Mutating a minibinder against a histidine kinase domain

A phenylalanine marks one end of this site, which runs along the helices of a Sphingobacteriaceae histidine kinase dimerisation/phosphoacceptor domain-containing protein. The 94-residue binder meets it with its first and third helices. All structures and binding effects here are computed by a model, and none is measured in a lab.

Target sequence: MTGEETENIDPVFNKLRHDINNQLSNIQLCLEELKYEVAEPTDDYRFYVETIATSCKRIGELLQNPQ

Starting binder: SEEEEERLREIVEIIRRILRALIRLVRKIIREYERRPGLEEAVRDLETILRELEILAEIFEREARRDPASAIRFALEEMIDLLRRLIRVIREAR

Backbone model:
């Protein structure tokens, strides 16, 4: 038994983190491509793209151990 | 644990926010393209993407109450597919 955090939830988070890390990276790549495809982004375009990118980073942080 | 359940709920709220931002972004692109001649097919494709995003948001809300981890995986996977389709539509419309 090597559960450090607390029993059953830790494996769920580790599996979720493992399963979606690539998905989060793929979303970030899509956002970069989207930035290139829009030649004259308005402030609204930039705001929504930045909101999504920041939100994906936050999900990654919530899946990591506290530090 | 209660702390981990709190983090899952926080992630659910963040995904809700992402989906809303995506919906608003696609709506803005549609408005830009509707003003330009020759983009009628792109607008139809974007409207399909928008409808699918709206359905995804509804499915996500329902599934997140029952199984948040599963709902999170599903939503991210579907978002990648929709984003790739969006990029393709924009690229082809240039």
């Amino acid at each position: 038994m090597t559960g450090e955090e607390t029993e059953n939830i830790d494996p769920v988070f580790n599996k979720l983190r493992h399963d979606i890390n690539n998905q989060l990276s793929n979303i970030q790549l899509c956002l970069e491509e989207l930035k290139y495809e829009v030649a004259e982004p308005t402030d609204d375009y930039r705001f929504y793209v930045e909101t999504i990118a920041t939100s994906c980073k936050r999900i990654g942080e919530l899946l990591q151990n506290p530090q | 644990s209660e702390e981990e359940e709190e983090r899952l709920r926080e992630i659910v709220e963040i995904i809700r926010r992402i989906l809303r931002a995506l919906i608003r972004l696609v709506r803005k692109i549609i408005r830009e393209y509707e003003r330009r001649p020759g983009l009628e097919e792109a607008v139809r494709d974007l409207e399909t993407i928008l409808r699918e995003l709206e359905i995804l948001a509804e499915i996500f809300e329902r599934e997140a109450r029952r199984d948040p981890a599963s709902a999170i995986r599903f939503a991210l996977e579907e978002m990648i597919d929709l984003l790739r389709r969006l990029i393709r539509v924009i690229r082809e419309a240039r």

Mutations are always in the binder. Each mutant is built on the current lead and compared with it, beginning with the starting design.

1. Arg73Leu changes a third-helix arginine that lies against target Leu16 and forms a salt bridge with target Asp19. Computed binding goes up, and this becomes the current lead. The leucine keeps both neighbours and adds target Ile20. Extra nonpolar contact probably outweighs losing that salt bridge and another between binder Glu10 and target Arg58.

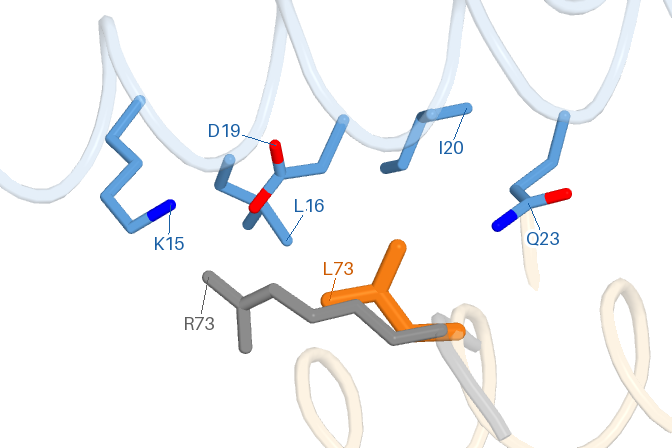
Arg73Leu near target Leu16, Asp19 and Ile20, with the old side chain gray, the new one orange and target residues blue. Dashes in these pictures mark polar contacts in a single prediction; the discussion ignores those that don't recur across predictions.

2. Ala21Leu, Ala69Trp and Leu76Tyr enlarge residues touching, respectively, target Ile52, Leu16, and the Ile20/Gln23/Ile27 patch. The mutant comes out far behind in the prediction. All three gain neighbours, with Tyr76 reaching target Ile59, but binder Ile18 loses target Ile52. The added bulk may disturb the fit, though no single mutation can be blamed.

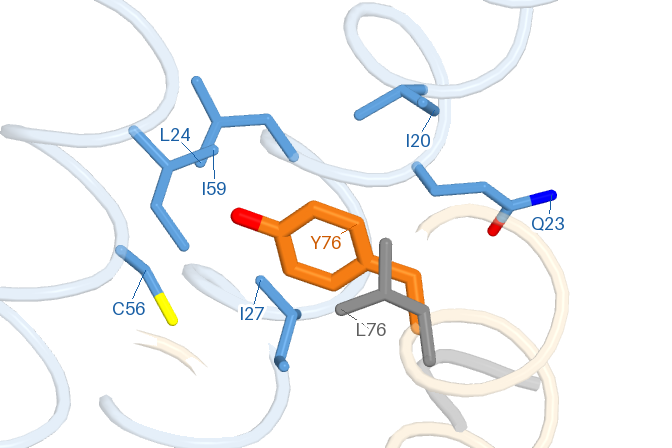
Leu76Tyr among target Ile20, Gln23, Ile27 and Ile59.

3. Ile80Phe puts a ring where isoleucine meets target Gln23, Asn26 and Ile27. Computed binding holds about level. The phenylalanine keeps Asn26 and trades the others for target Cys30, apparently an even exchange.

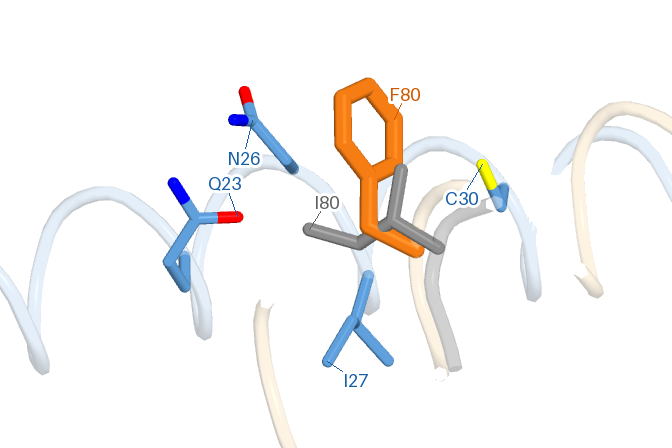
Ile80Phe beside target Gln23, Asn26, Ile27 and Cys30.

4. Glu4Phe replaces a first-helix glutamate resting on target Phe13, close to the like charge of target Asp10. The prediction hardly moves. The new ring touches Phe13 and target Leu16, and the charge pairing is gone, so the contacts don't explain the lack of a gain.

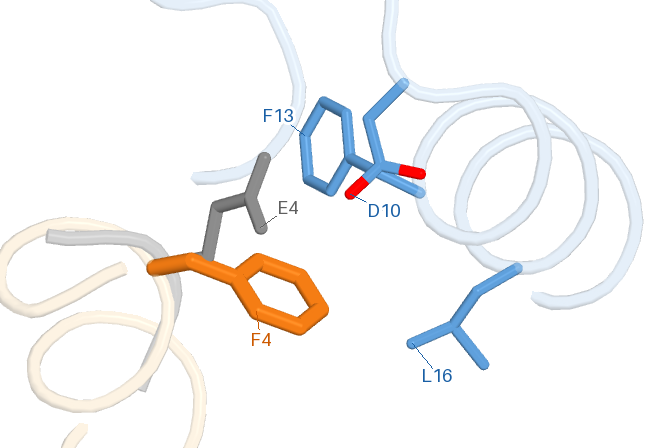
Glu4Phe near target Asp10, Phe13 and Leu16.

5. Ala69Glu, Leu76Lys and Leu86Gln bring polar groups to third-helix positions facing target Leu16, the Ile20/Gln23/Ile27 patch and Leu34. Computed binding goes down sharply, and the model cannot place the binder reliably. Burying charged or polar groups against greasy side chains is the likely cost, although the mutations aren't separated.

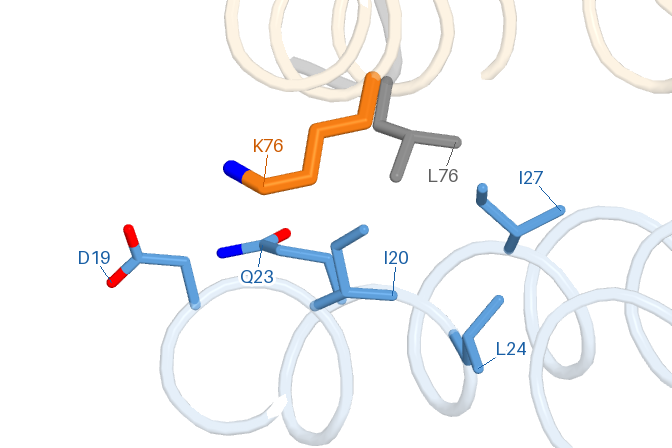
Leu76Lys with target Ile20, Gln23, Leu24 and Ile27.

6. Ile87Met swaps a branched residue touching target Cys30, Glu33 and Leu34 for a flexible one. This mutant comes out behind in the prediction. Methionine leaves Cys30 and reaches toward target Glu37, which suggests that isoleucine's compact shape suits this spot.

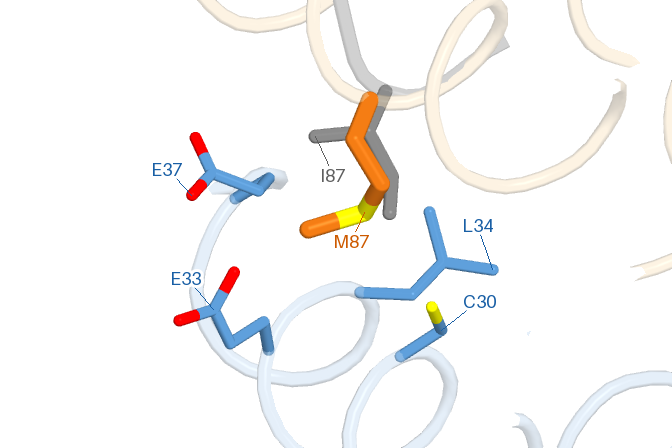
Ile87Met beside target Cys30, Glu33, Leu34 and Glu37.

7. Leu25Glu introduces an acid where the first helix leans on target Tyr45 and Tyr48. There is a large drop in computed binding, and no dependable binding arrangement emerges. A carboxylate is probably costly to bury against these rings, especially with target Asp44 nearby.

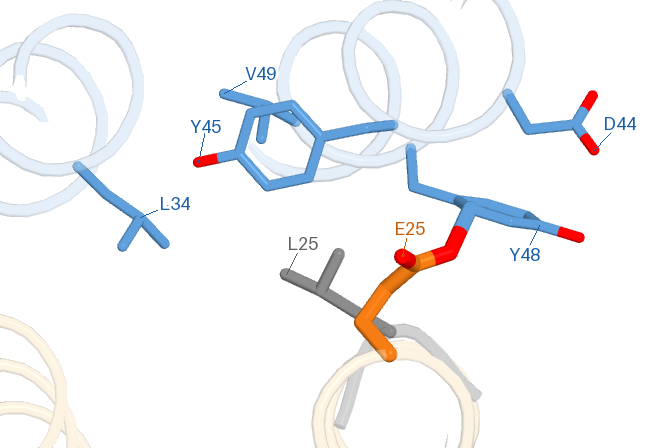
Leu25Glu near target Asp44, Tyr45 and Tyr48.

8. Ile15Lys, Ile18His and Ile80Gly remove three isoleucines. The first grazes target Ile59, the second meets target Ile52 and Ser55, and the third covers target Gln23, Asn26 and Ile27. Computed binding goes down. Lys15 stays marginal, His18 hydrogen-bonds to the backbone of Ile52, and Gly80 makes only faint contact. The hydrogen bond may not repay the lost nonpolar surface, and glycine can also weaken a helix.

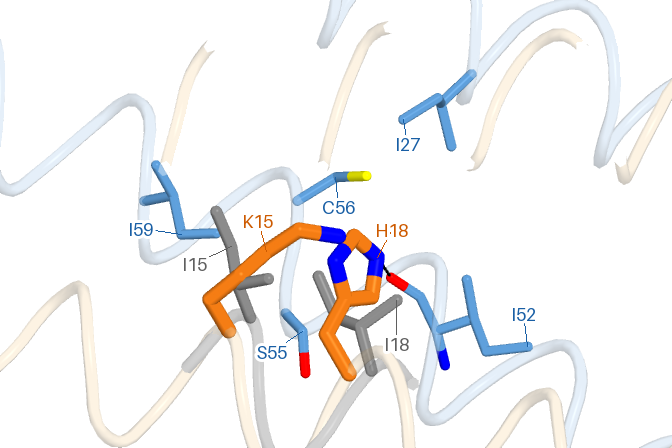
Ile18His and Ile15Lys with target Ile52, Ser55, Cys56 and Ile59.

9. Arg7Ile, Arg17Ile and Arg24Lys change first-helix arginines that, in order, touch target Pro66, skim target Thr51 and Ser55, and rest on target Tyr48. The trio comes out ahead in the prediction and is carried forward as the current lead. Ile7 now meets target Phe13 and Leu62, while Ile17 and Lys24 keep the old contacts, and binder Lys28 gains target Thr42. The nonpolar contact at position 7 is a plausible cause, but it is never tested alone.

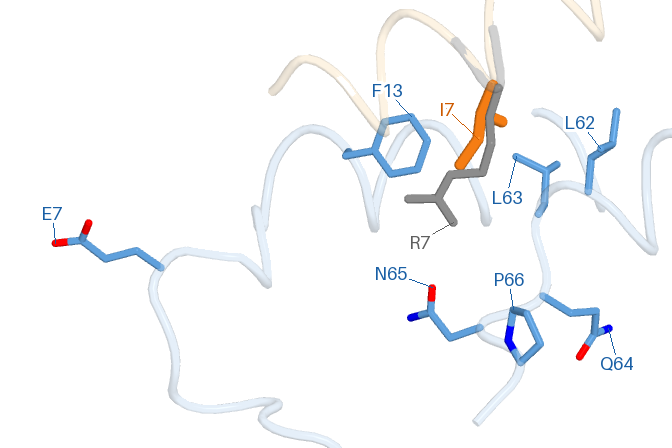
Arg7Ile among target Phe13, Leu62 and Pro66.

10. Glu77Ile, Ile80Val and Ile90Val alter the third helix. Glu77 only brushes target Gln23, Ile80 meets target Gln23, Asn26 and Ile27, and Ile90 touches target Glu37. Computed binding is essentially unchanged. Ile77 takes up the Gln23 contact that Val80 drops, and Val90 adds target Leu34, so gains and losses may cancel.

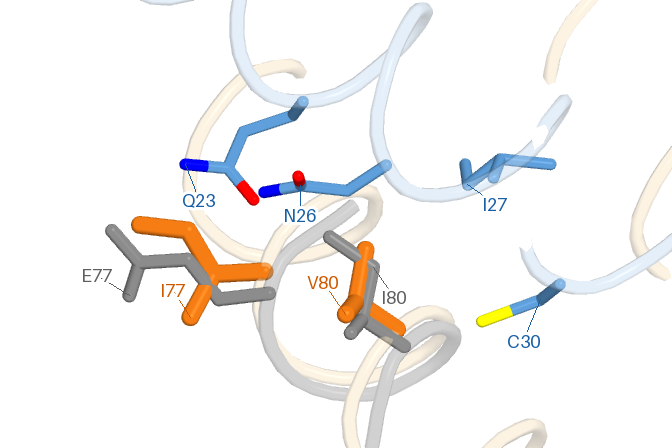
Ile80Val and Glu77Ile beside target Gln23, Asn26 and Ile27.

11. Ala21Gly, Leu73Ile and Ile87Leu are small changes at residues facing, respectively, target Thr51/Ile52, Leu16/Asp19/Ile20 and Cys30/Glu33/Leu34. Together they come out behind in the prediction. Positions 73 and 87 keep their neighbours, whereas Gly21 almost loses touch with the target. The missing methyl group and glycine's flexibility are suspects, though altered branching could matter too.

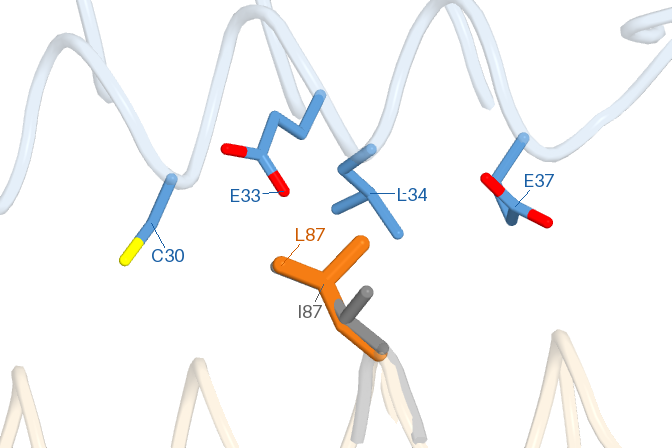
Ile87Leu next to target Cys30, Glu33 and Leu34.

12. Ile15Phe, Ala69Leu and Met79Leu involve an alanine against target Leu16 and, at 15 and 79, residues just within reach of target Ile59 and Ile27. Down goes computed binding. Phe15 stays peripheral and Leu79 settles onto Ile27. Leu69 holds Leu16, but binder Leu8 and Leu73 both lose it, and Leu8 also leaves target Phe13. The larger residue at 69 may be crowding them out.

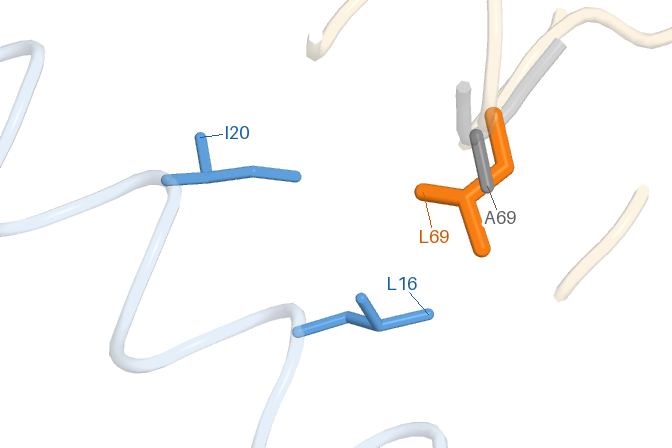
Ala69Leu near target Leu16 and Ile20.

13. Leu25Met changes the leucine lying against target Tyr45, Tyr48 and Val49. The prediction puts it about even with the current lead. Methionine retains both tyrosines and exchanges Val49 for target Leu34. Taken with Leu25Glu, this suggests that being nonpolar matters more here than exact shape.

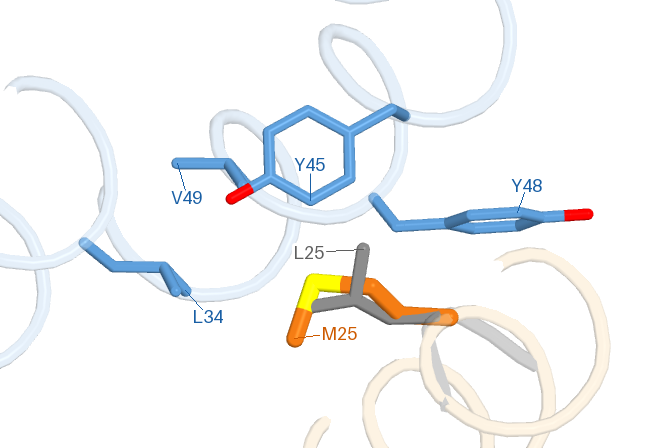
Leu25Met among target Leu34, Tyr45, Tyr48 and Val49.

14. Ala69Pro, Leu73Ile and Leu76Tyr fall on successive helical turns, covering target Leu16, Asp19, Ile20, Gln23 and Ile27 between them. In the prediction, the mutant ends up a long way behind. Pro69 shifts to target Val12, Ile73 loses Ile20, and Tyr76 again reaches target Ile59. Proline may distort the helix, and tyrosine may be too large or polar. Both Tyr76 mutants also alter position 69, so the cause stays open.

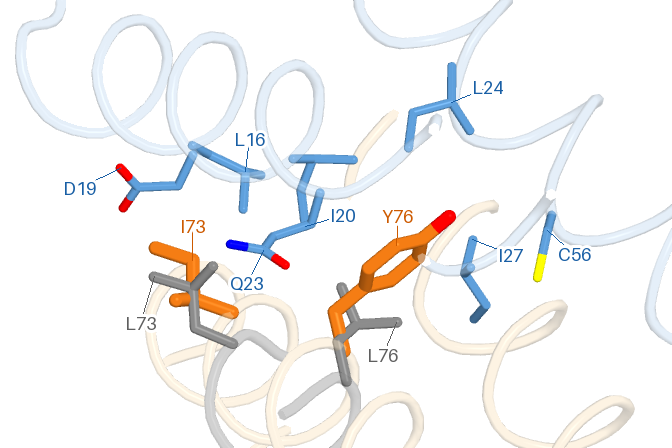
Leu76Tyr and Leu73Ile with target Leu16, Asp19, Ile20, Gln23 and Ile27.

15. Arg84Tyr replaces a third-helix arginine in glancing contact with target Asn26 and Cys30. Computed binding stays about where it was. The tyrosine makes firmer contact with Cys30, but this position is probably too peripheral for that to count.

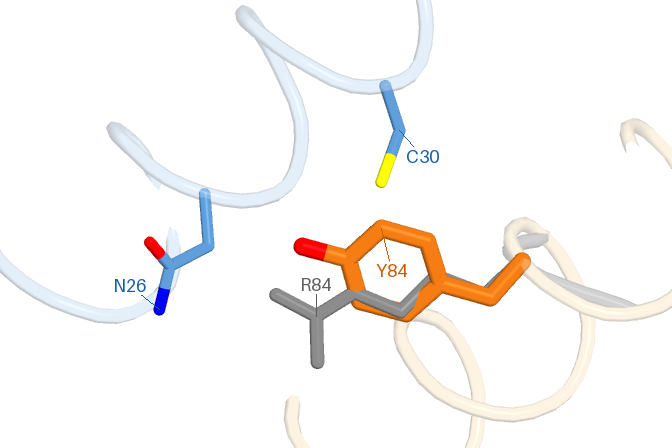
Arg84Tyr beside target Asn26 and Cys30.

16. Ile29Glu puts an acid at a first-helix position that just reaches target Tyr45. No real change shows in computed binding. The glutamate lies against Tyr45, and presumably its charge can stay in water at this edge of the interface.

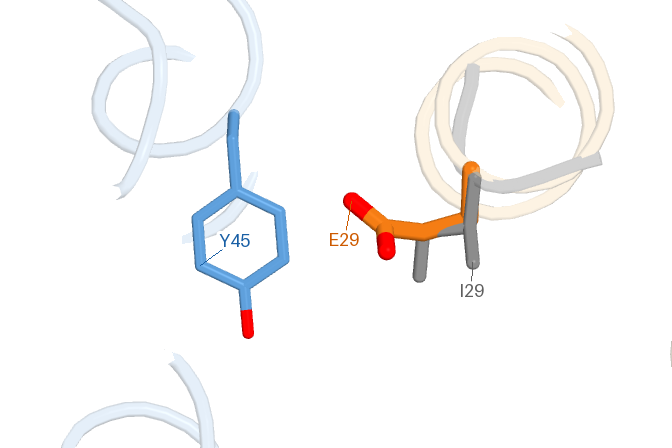
Ile29Glu next to target Tyr45.

The best design overall is mutant 9, carrying Arg7Ile, Arg17Ile, Arg24Lys and Arg73Leu. It comes out ahead of the starting binder in the prediction, with a confidently modelled interface.

Final binder: SEEEEEILREIVEIIRIILRALIKLVRKIIREYERRPGLEEAVRDLETILRELEILAEIFEREARRDPASAILFALEEMIDLLRRLIRVIREAR

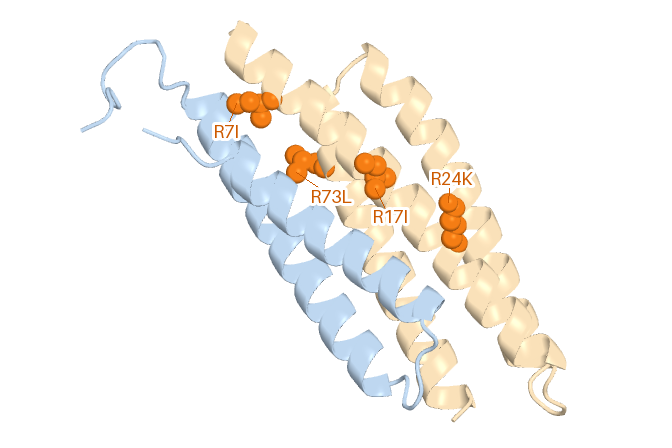
The final complex, with the target pale blue, the binder pale orange and side chains that differ from the start as orange spheres.

For this target, the predictions favor a long strip of medium-sized nonpolar side chains. On the binder's first helix, Ile7, Leu8, Ile11, Ile14 and Ile18 cover the surface from target Phe13 and Leu62 to Ile52. Position 25 needs something like leucine or methionine against target Tyr45 and Tyr48. On the third helix, leucine beats arginine at 73, Leu76 and Leu83 cover target Ile27, and isoleucine beats methionine at 87, beside target Cys30. Position 80 accepts several nonpolar shapes. Binder Arg91 and Arg94 form modelled salt bridges with target Glu37, and Arg91 also with Glu33, though neither arginine is mutated. Edge positions 4, 29 and 84 tolerate the changes tried without gaining from them.

The predictions argue against an acid at 25. With less certainty, because the mutations come in groups, they also disfavor charged or polar residues at 18, 76 and 86, replacing Ala21 or Ala69, tyrosine at 76, and glycine or proline in the contacting helices.